User: What chemical problem does this site pose for a nanobody? The target is a zinc ribbon domain-containing protein from Nitrososphaerota, possibly just one domain of it.

Target sequence: MNTCKLCDNTVENKGKFCIYHNNALDNLNSSYVIWKNRVDYIEREQYLKTLLEISTTGTLIKQVIMDELGR

Starting nanobody: QVQLQESGGGLVQPGGSLTLSCAASGYTENIPLYGWFRQAPGKENEGVAAIFILPGSATYADSVKGRFTISRDNAKDTVYLRMNSLKPEDTAIYYCASDAVDPGRNVLYDYWGQGTQVTVSS

In silico complex, binder last:
């Protein structure tokens, strides 16, 4: 039984994260795609860093961002 | 909730200038970036410019670089698009857009204004 990289929950479908972190990652990616698919100029790293600076960003979203950035 | 309202559109001659405004209201402290998009008759919606609220850096579509400038008034929650050297192909409905984090939630929502018409007539 595999445990989520970011918490104690079971991974989803033998992946890296549980369903809760995967849902947060999916929402983050969907939001980024709105910008990227419409304009090919939004740097992903800058988008992620800006979200980390916003104090109201949810904990699950912050955790998946920090994982991607290697923090 | 975030509300966005564009203004400043109109009819202008080729080579002219126009400045669009986007007034944001609601929980605007949750917005990481603003963008301007446009949709010309018979074309897909395309991004024109974007500005990150931190550090305030801006980026542009190749078709408008050197002619358009996006800026933000930090004190007024207002984003501007200054358009110079306008061409007939710039004719479109221009939309202000953002995304925002719902406080304490792990959900980002996208918000769009109603649009403002810019017409560059030959």
């Amino acid at each position: 039984m595999n445990t989520c990289k970011l918490c104690d929950n079971t991974v989803e479908n033998k992946g890296k994260f549980c369903i809760y972190h995967n849902n947060a990652l999916d929402n983050l990616n969907s939001s980024y795609v709105i910008w990227k698919n419409r304009v090919d100029y939004i740097e992903r790293e800058q988008y992620l860093k800006t979200l980390l600076e916003i104090s109201t960003t949810g904990t699950l979203i912050k955790q998946v961002i920090m994982d991607e950035l290697g923090r | 909730q975030v509300q966005l309202q564009e203004s400043g559109g109109g009819l202008v001659q080729p080579g002219g200038s126009l400045t669009l405004s986007c007034a944001a209201s609601g929980y605007t402290e949750n917005i990481p970036l603003y963008g301007w998009f446009r949709q010309a008759p018979g074309k897909e919606n395309e991004g024109v410019a974007a500005i990150f609220i931190l550090p305030g850096s801006a980026t542009y579509a190749d078709s408008v670089k050197g002619r358009f400038t996006i800026s933000r008034d930090n004190a007024k929650d207002t984003v501007y698009l200054r358009m110079n050297s306008l061409k007939p192909e710039d004719t479109a409905i221009y939309y202000c857009a953002s995304d925002a984090v719902d406080p304490g939630r792990n959900v980002l929502y996208d918000y769009w204004g109603q649009g403002t018409q810019v017409t560059v007539s030959s």

Reply: The binder must cover greasy side chains while accommodating the polar groups among them. The target's helices present Trp35, Tyr47, Leu51 and Ile61 along with Asn27, Ser31 and Arg38, and a loop exposes its backbone around Thr56. Every structure and outcome here reflects a computed view of the interface rather than a laboratory measurement. Numbering is sequential along each chain, not by an antibody scheme.

User: Taking the starting nanobody as the reference, what does Ala97→Leu do in CDR3?

Reply: It is predicted to be harmless. Alanine only grazes the target's Trp35, while leucine packs against it and Arg38. The binder's Phe37 loses its own contact with that tryptophan, so the gain may be just a trade. The reference stays.

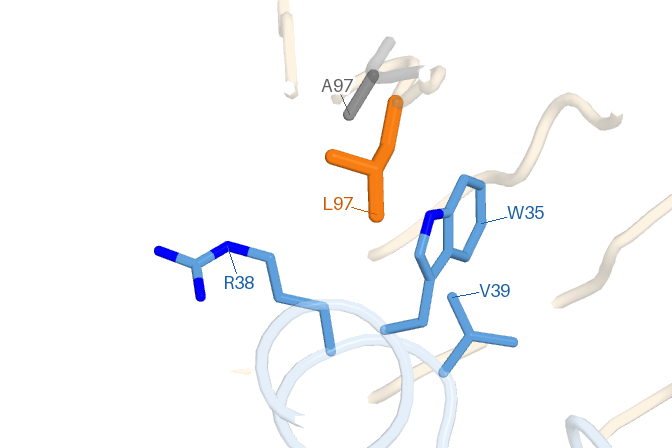
Ala97→Leu near the target's Trp35, Arg38 and Val39, with the old side chain gray, the new one orange and target residues blue. In every panel, a dashed line is a polar contact in that particular model; the text follows the consensus of the predictions, so the two can differ.

User: And Asp99→Glu, also in CDR3?

Reply: Predicted affinity is about the same, so it is not adopted. Both acids hydrogen-bond to the target's Trp35 and Tyr47. The longer glutamate also rests against Tyr47, without evident benefit.

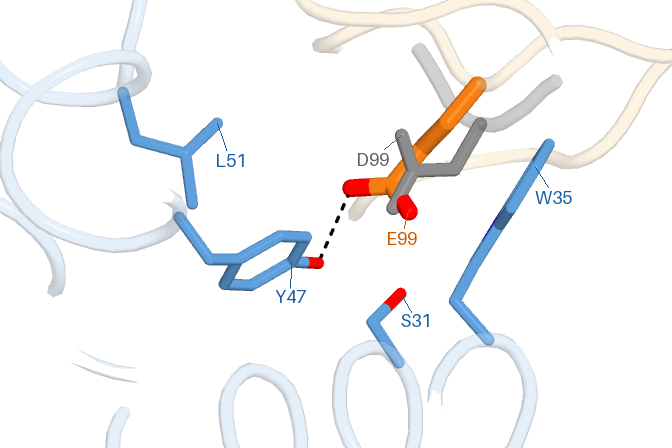
Asp99→Glu with the target's Ser31, Trp35, Tyr47 and Leu51.

User: What about Asp99→Trp?

Reply: This variant is predicted to bind worse and is dropped. Aspartate's hydrogen bonds to the target's Trp35 and Tyr47 give way to an arrangement too uncertain to describe. An indole may be too large here.

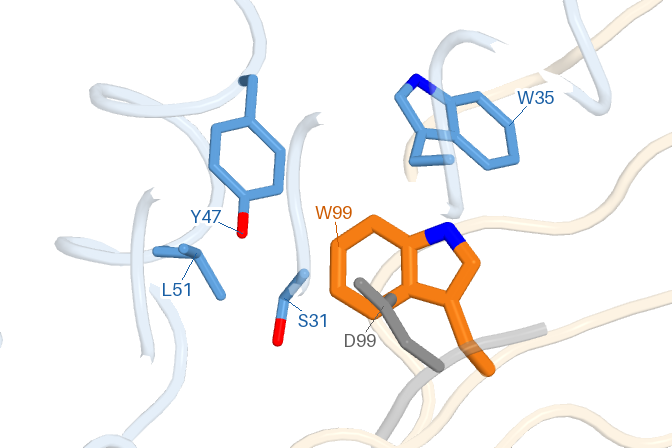
Asp99→Trp beside the target's Ser31, Trp35, Tyr47 and Leu51.

User: How does Leu108→Phe fare, further along CDR3?

Reply: It is predicted to boost binding and becomes the reference. Leucine packs against the target's Leu28, Ser31 and Leu51, with a backbone hydrogen bond to Asn27. Phenylalanine keeps that packing and extends it to Asn27 and Ile61. The ring probably fills this largely hydrophobic patch more fully, outweighing the loss of that bond and of some made by the binder's Asp99 and Asn106.

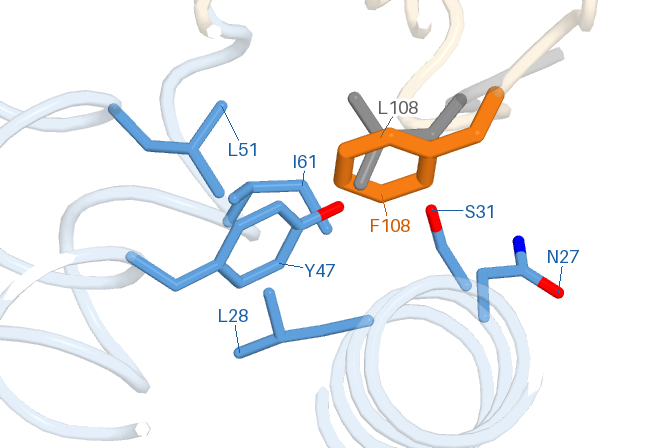
Leu108→Phe among the target's Asn27, Leu28, Ser31, Tyr47, Leu51 and Ile61.

User: What happens with Glu29→Asn in CDR1?

Reply: Predicted affinity increases, and this is now the reference. Either residue merely brushes the target's Ile54 and Thr56, so direct contacts don't explain it. Removing the charge may help neighboring loops settle: the binder's Gly104 and Asn106 pick up hydrogen bonds to the target backbone at Thr56 and Leu60, respectively.

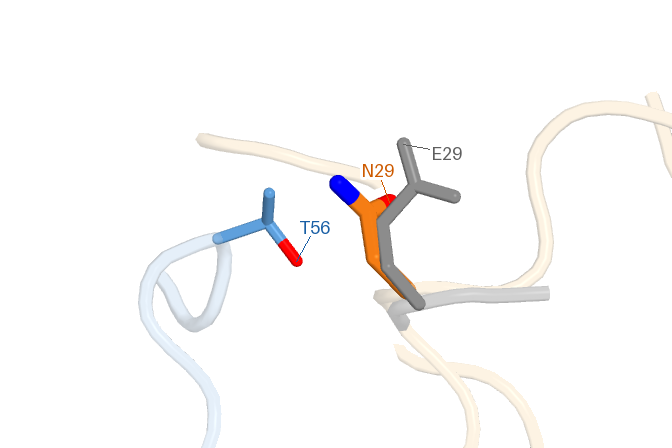
Glu29→Asn near the target's Thr56.

User: And Phe52→Leu in CDR2?

Reply: Predicted binding holds about level, and phenylalanine stays. The ring lies against the target's Ile42, Gln46, Tyr47 and Thr50, and leucine reaches all but Thr50. A smaller hydrophobic side chain apparently suffices.

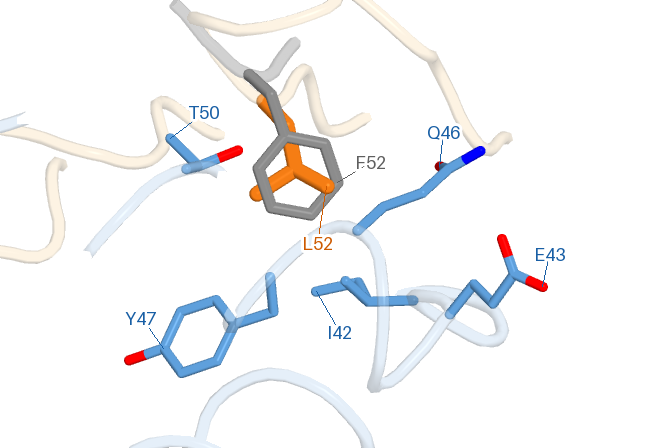
Phe52→Leu with the target's Ile42, Glu43, Gln46, Tyr47 and Thr50.

User: What does Pro103→Val do in CDR3?

Reply: It is predicted to diminish binding sharply and is set aside. Proline sits against the target's Thr56, whereas the valine variant cannot be placed reliably. Proline restricts the backbone, so it may hold this loop in shape.

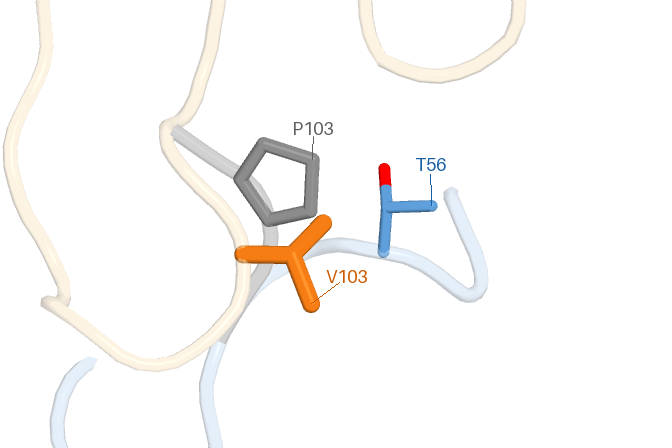
Pro103→Val beside the target's Thr56.

User: How about Ile31→Trp in CDR1?

Reply: That is a much poorer predicted binder, so isoleucine stays. Both residues only skim the target's Ile54. Elsewhere, the binder's Phe52 and Leu54 stop packing on the target's Thr50, and its Gly104 loses the backbone bond to Thr56. The extra bulk may displace nearby loops.

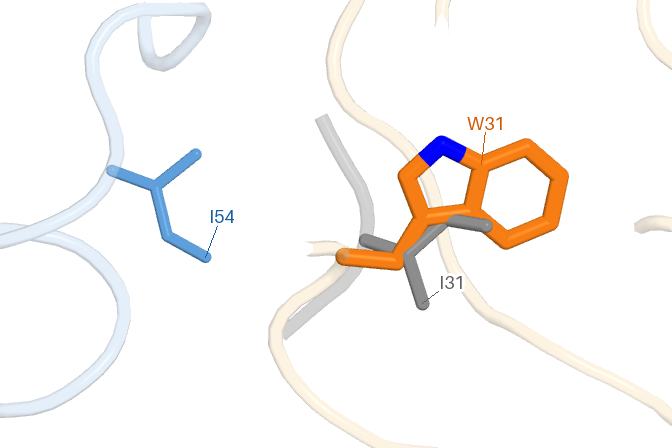
Ile31→Trp near the target's Ile54.

User: What is the outcome of Asp99→Phe?

Reply: Predicted affinity decreases steeply, and the reference stands. Aspartate now hydrogen-bonds to the target's Ser31 and Tyr47 and packs against Trp35 and Tyr47. Phenylalanine yields no dependable model of the complex. As with tryptophan, a rigid aromatic ring may not fit.

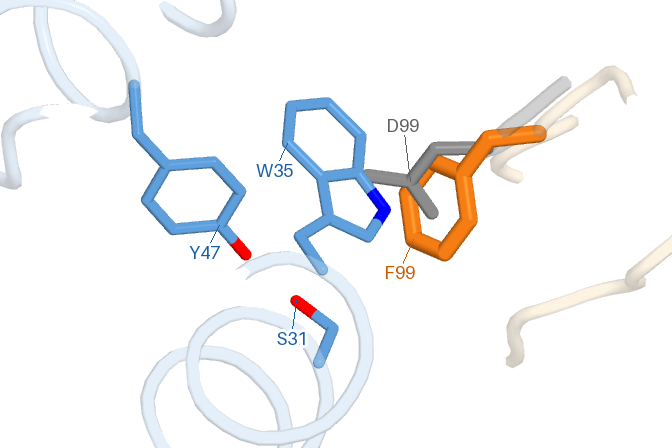
Asp99→Phe with the target's Ser31, Trp35 and Tyr47.

User: And Ala97→Pro?

Reply: It is predicted to be harmful and is not kept. Proline presses closer to the target's Trp35 than alanine does, but the binder's Phe37 loses touch with the target's Trp35 and Val39. Since leucine is tolerated, proline's backbone constraint is a likelier cause than size.

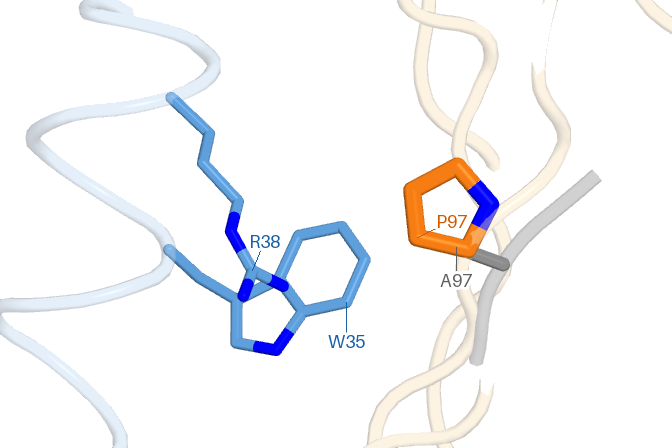
Ala97→Pro near the target's Trp35 and Arg38.

User: What about Gly35→Arg, at the end of CDR1?

Reply: The variant is predicted to bind far worse and is discarded. The binder's glycine makes only glancing contact with the target's Trp35, and arginine leaves the docking uncertain. A long, charged side chain may crowd that tryptophan.

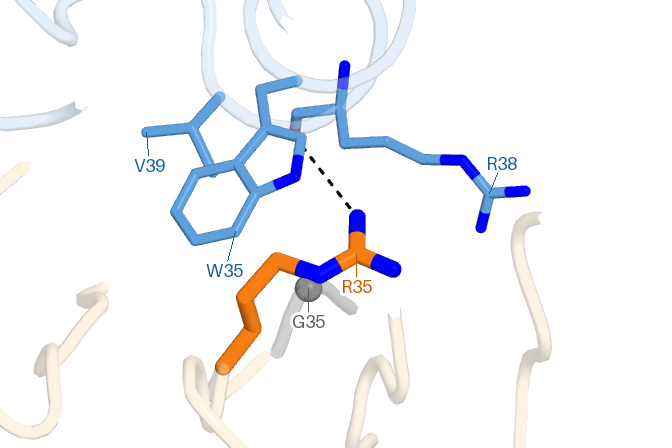
Gly35→Arg with the target's Trp35, Arg38 and Val39.

User: How does Asp99→Leu turn out?

Reply: It is predicted to be helpful and becomes the reference. Leucine gives up aspartate's hydrogen bonds to the target's Ser31 and Tyr47 but still packs against Trp35 and Tyr47. Burying a charge beside aromatic rings is costly, and leucine plausibly avoids that cost while fitting where phenylalanine and tryptophan seem not to.

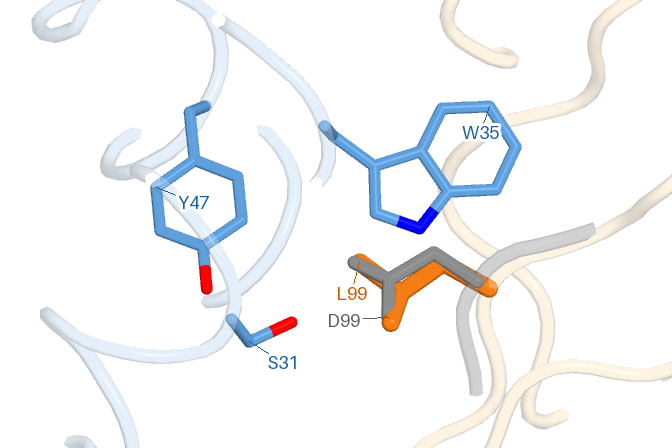
Asp99→Leu beside the target's Ser31, Trp35 and Tyr47.

User: What does Phe52→Tyr do?

Reply: Predicted affinity decreases greatly, so phenylalanine stays. Tyrosine keeps the ring's contacts and adds a hydrogen bond to the backbone of the target's Glu43, but the binder's Leu99 comes away from the target's Tyr47. Accommodating the hydroxyl may disturb the packing, so a new hydrogen bond need not be a gain.

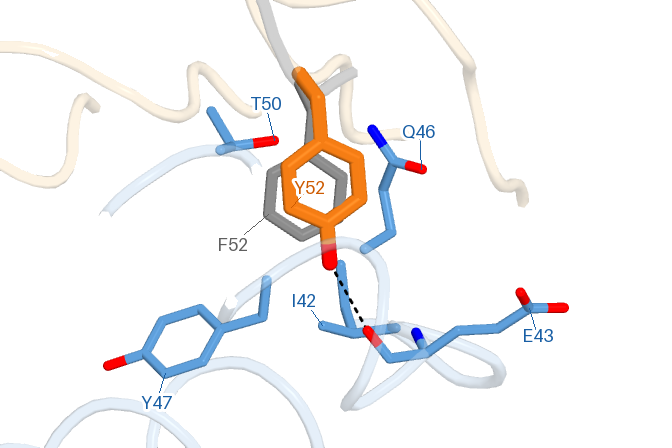
Phe52→Tyr among the target's Ile42, Glu43, Gln46, Tyr47 and Thr50.

User: And Phe52→Leu, now that Leu99 is in place?

Reply: It is again predicted to be harmless, and the reference is unchanged. Leucine retains the target's Gln46 and Tyr47 but lets go of Ile42 and Thr50. The binder's Leu33 takes up contact with that isoleucine, perhaps compensating.

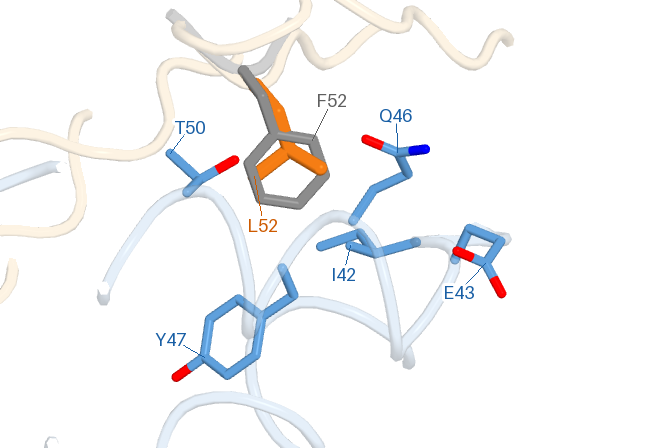
Phe52→Leu shown with the target's Ile42, Glu43, Gln46, Tyr47 and Thr50.

User: What happens with Asn106→Tyr in CDR3?

Reply: It is a far poorer predicted binder and is dropped. Asparagine hydrogen-bonds to the backbone of the target's Leu60 and Ile61. Tyrosine packs on those residues and Gly58, and keeps the main-chain bond to the target's Asn27, but loses the bonds to Leu60 and Ile61. A small amide probably satisfies this exposed backbone in a way the ring cannot.

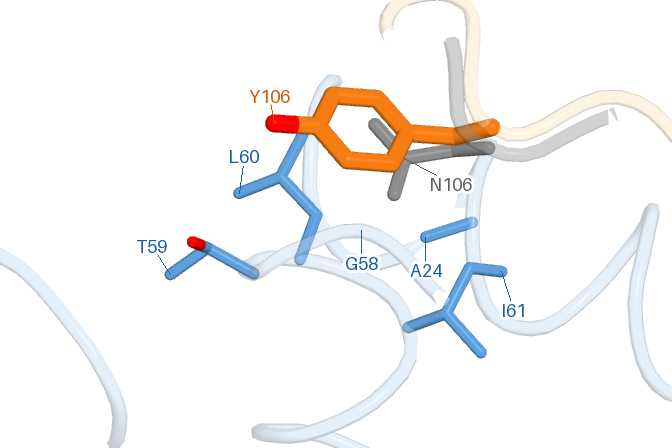
Asn106→Tyr with the target's Ala24, Gly58, Thr59, Leu60 and Ile61.

User: How about Ser98→Phe, in the same loop?

Reply: This is predicted to be very harmful, so serine stays. Neither residue does more than graze the target's Trp35. However, the binder's Asp110 loses its salt bridge to the target's Arg38, and its Ala50 leaves the target's Val39, suggesting that the ring shifts how the nanobody sits.

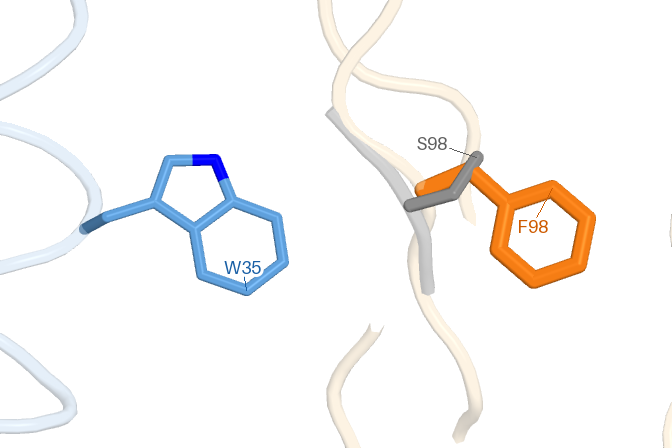
Ser98→Phe near the target's Trp35.

User: And Val107→Ile, also in CDR3?

Reply: Predicted affinity hardly moves, and valine is retained. Both side chains scarcely reach the target's Asn27, so the extra carbon seems to have little to act on.

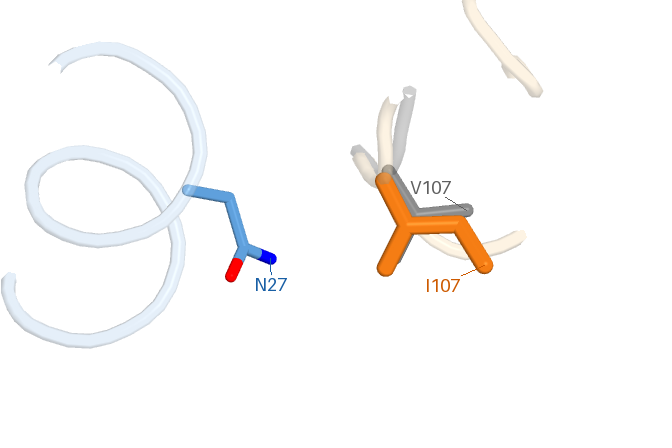
Val107→Ile near the target's Asn27.

User: What does Pro103→Leu do?

Reply: The variant is predicted to bind much worse and is not kept. Leucine rests on the target's Thr56 just as proline does, so contacts don't account for the drop. Together with the valine result, this suggests that proline matters for loop shape.

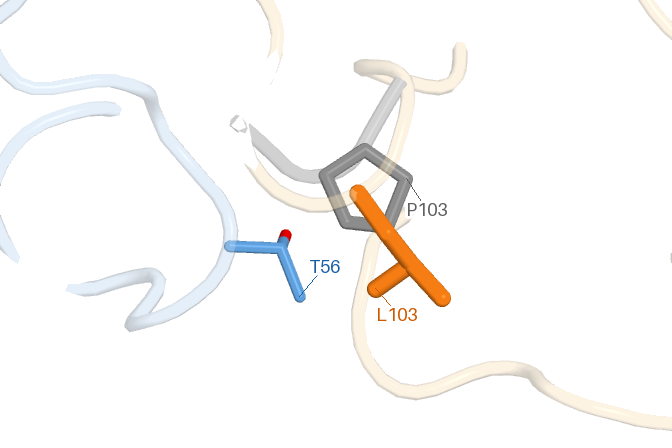
Pro103→Leu beside the target's Thr56.

User: And Gly35→Thr?

Reply: It is predicted to diminish binding severely, so glycine stays. The glycine lies at the fringe of the target's Trp35, and threonine gives no trustworthy placement. Since a small neutral residue fares badly as arginine does, there may be little room for a side chain.

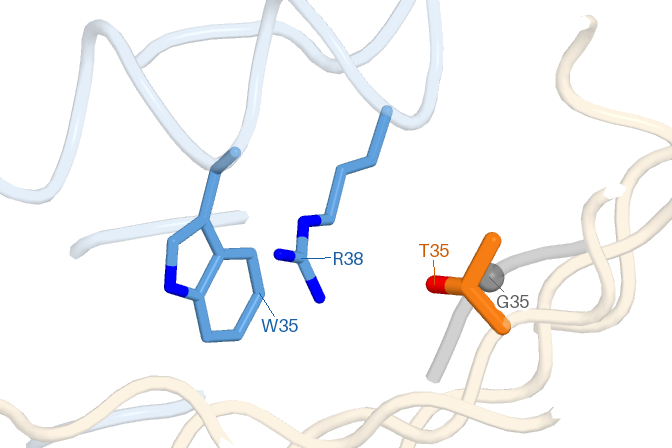
Gly35→Thr with the target's Trp35 and Arg38.

User: Which design is best overall?

Reply: The one combining Glu29→Asn, Asp99→Leu and Leu108→Phe. It is predicted to bind far better than the start, with moderate confidence in the modelled interface.

Final sequence: QVQLQESGGGLVQPGGSLTLSCAASGYTNNIPLYGWFRQAPGKENEGVAAIFILPGSATYADSVKGRFTISRDNAKDTVYLRMNSLKPEDTAIYYCASLAVDPGRNVFYDYWGQGTQVTVSS

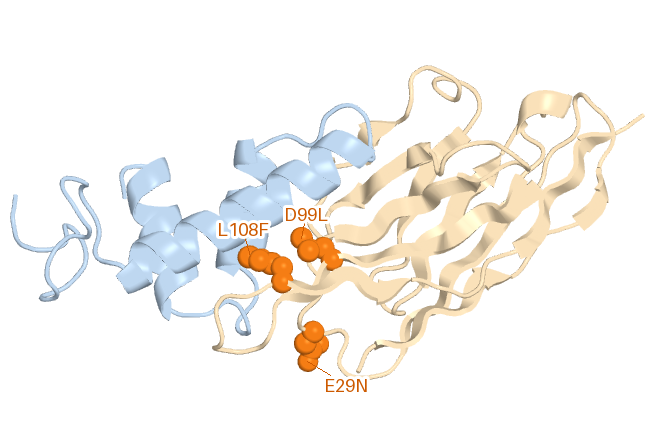
The whole final complex, with the target pale blue, the binder pale orange and side chains that differ from the start as orange spheres.

User: What does this target want from a binder?

Reply: The predictions favor hydrophobic side chains matched in size to each patch. That means phenylalanine at binder position 108 against the target's Leu28, Leu51 and Ile61, leucine at 99 against its Trp35 and Tyr47, and phenylalanine or leucine at 52 against its Gln46 and Tyr47.

They also favor keeping the binder's Asn106 to hydrogen-bond with the target backbone, Pro103 against the target's Thr56, glycine at 35, and asparagine over glutamate at 29. The binder's Phe37 and Asp110 both engage the target's Trp35 and Arg38 in the final model, though neither is varied here.

The predictions argue against aromatic rings at binder positions 31, 98, 99 and 106, tyrosine at 52, proline at 97, and replacing Gly35 or Pro103. Even residues that hardly reach the target can matter, probably by positioning those that do.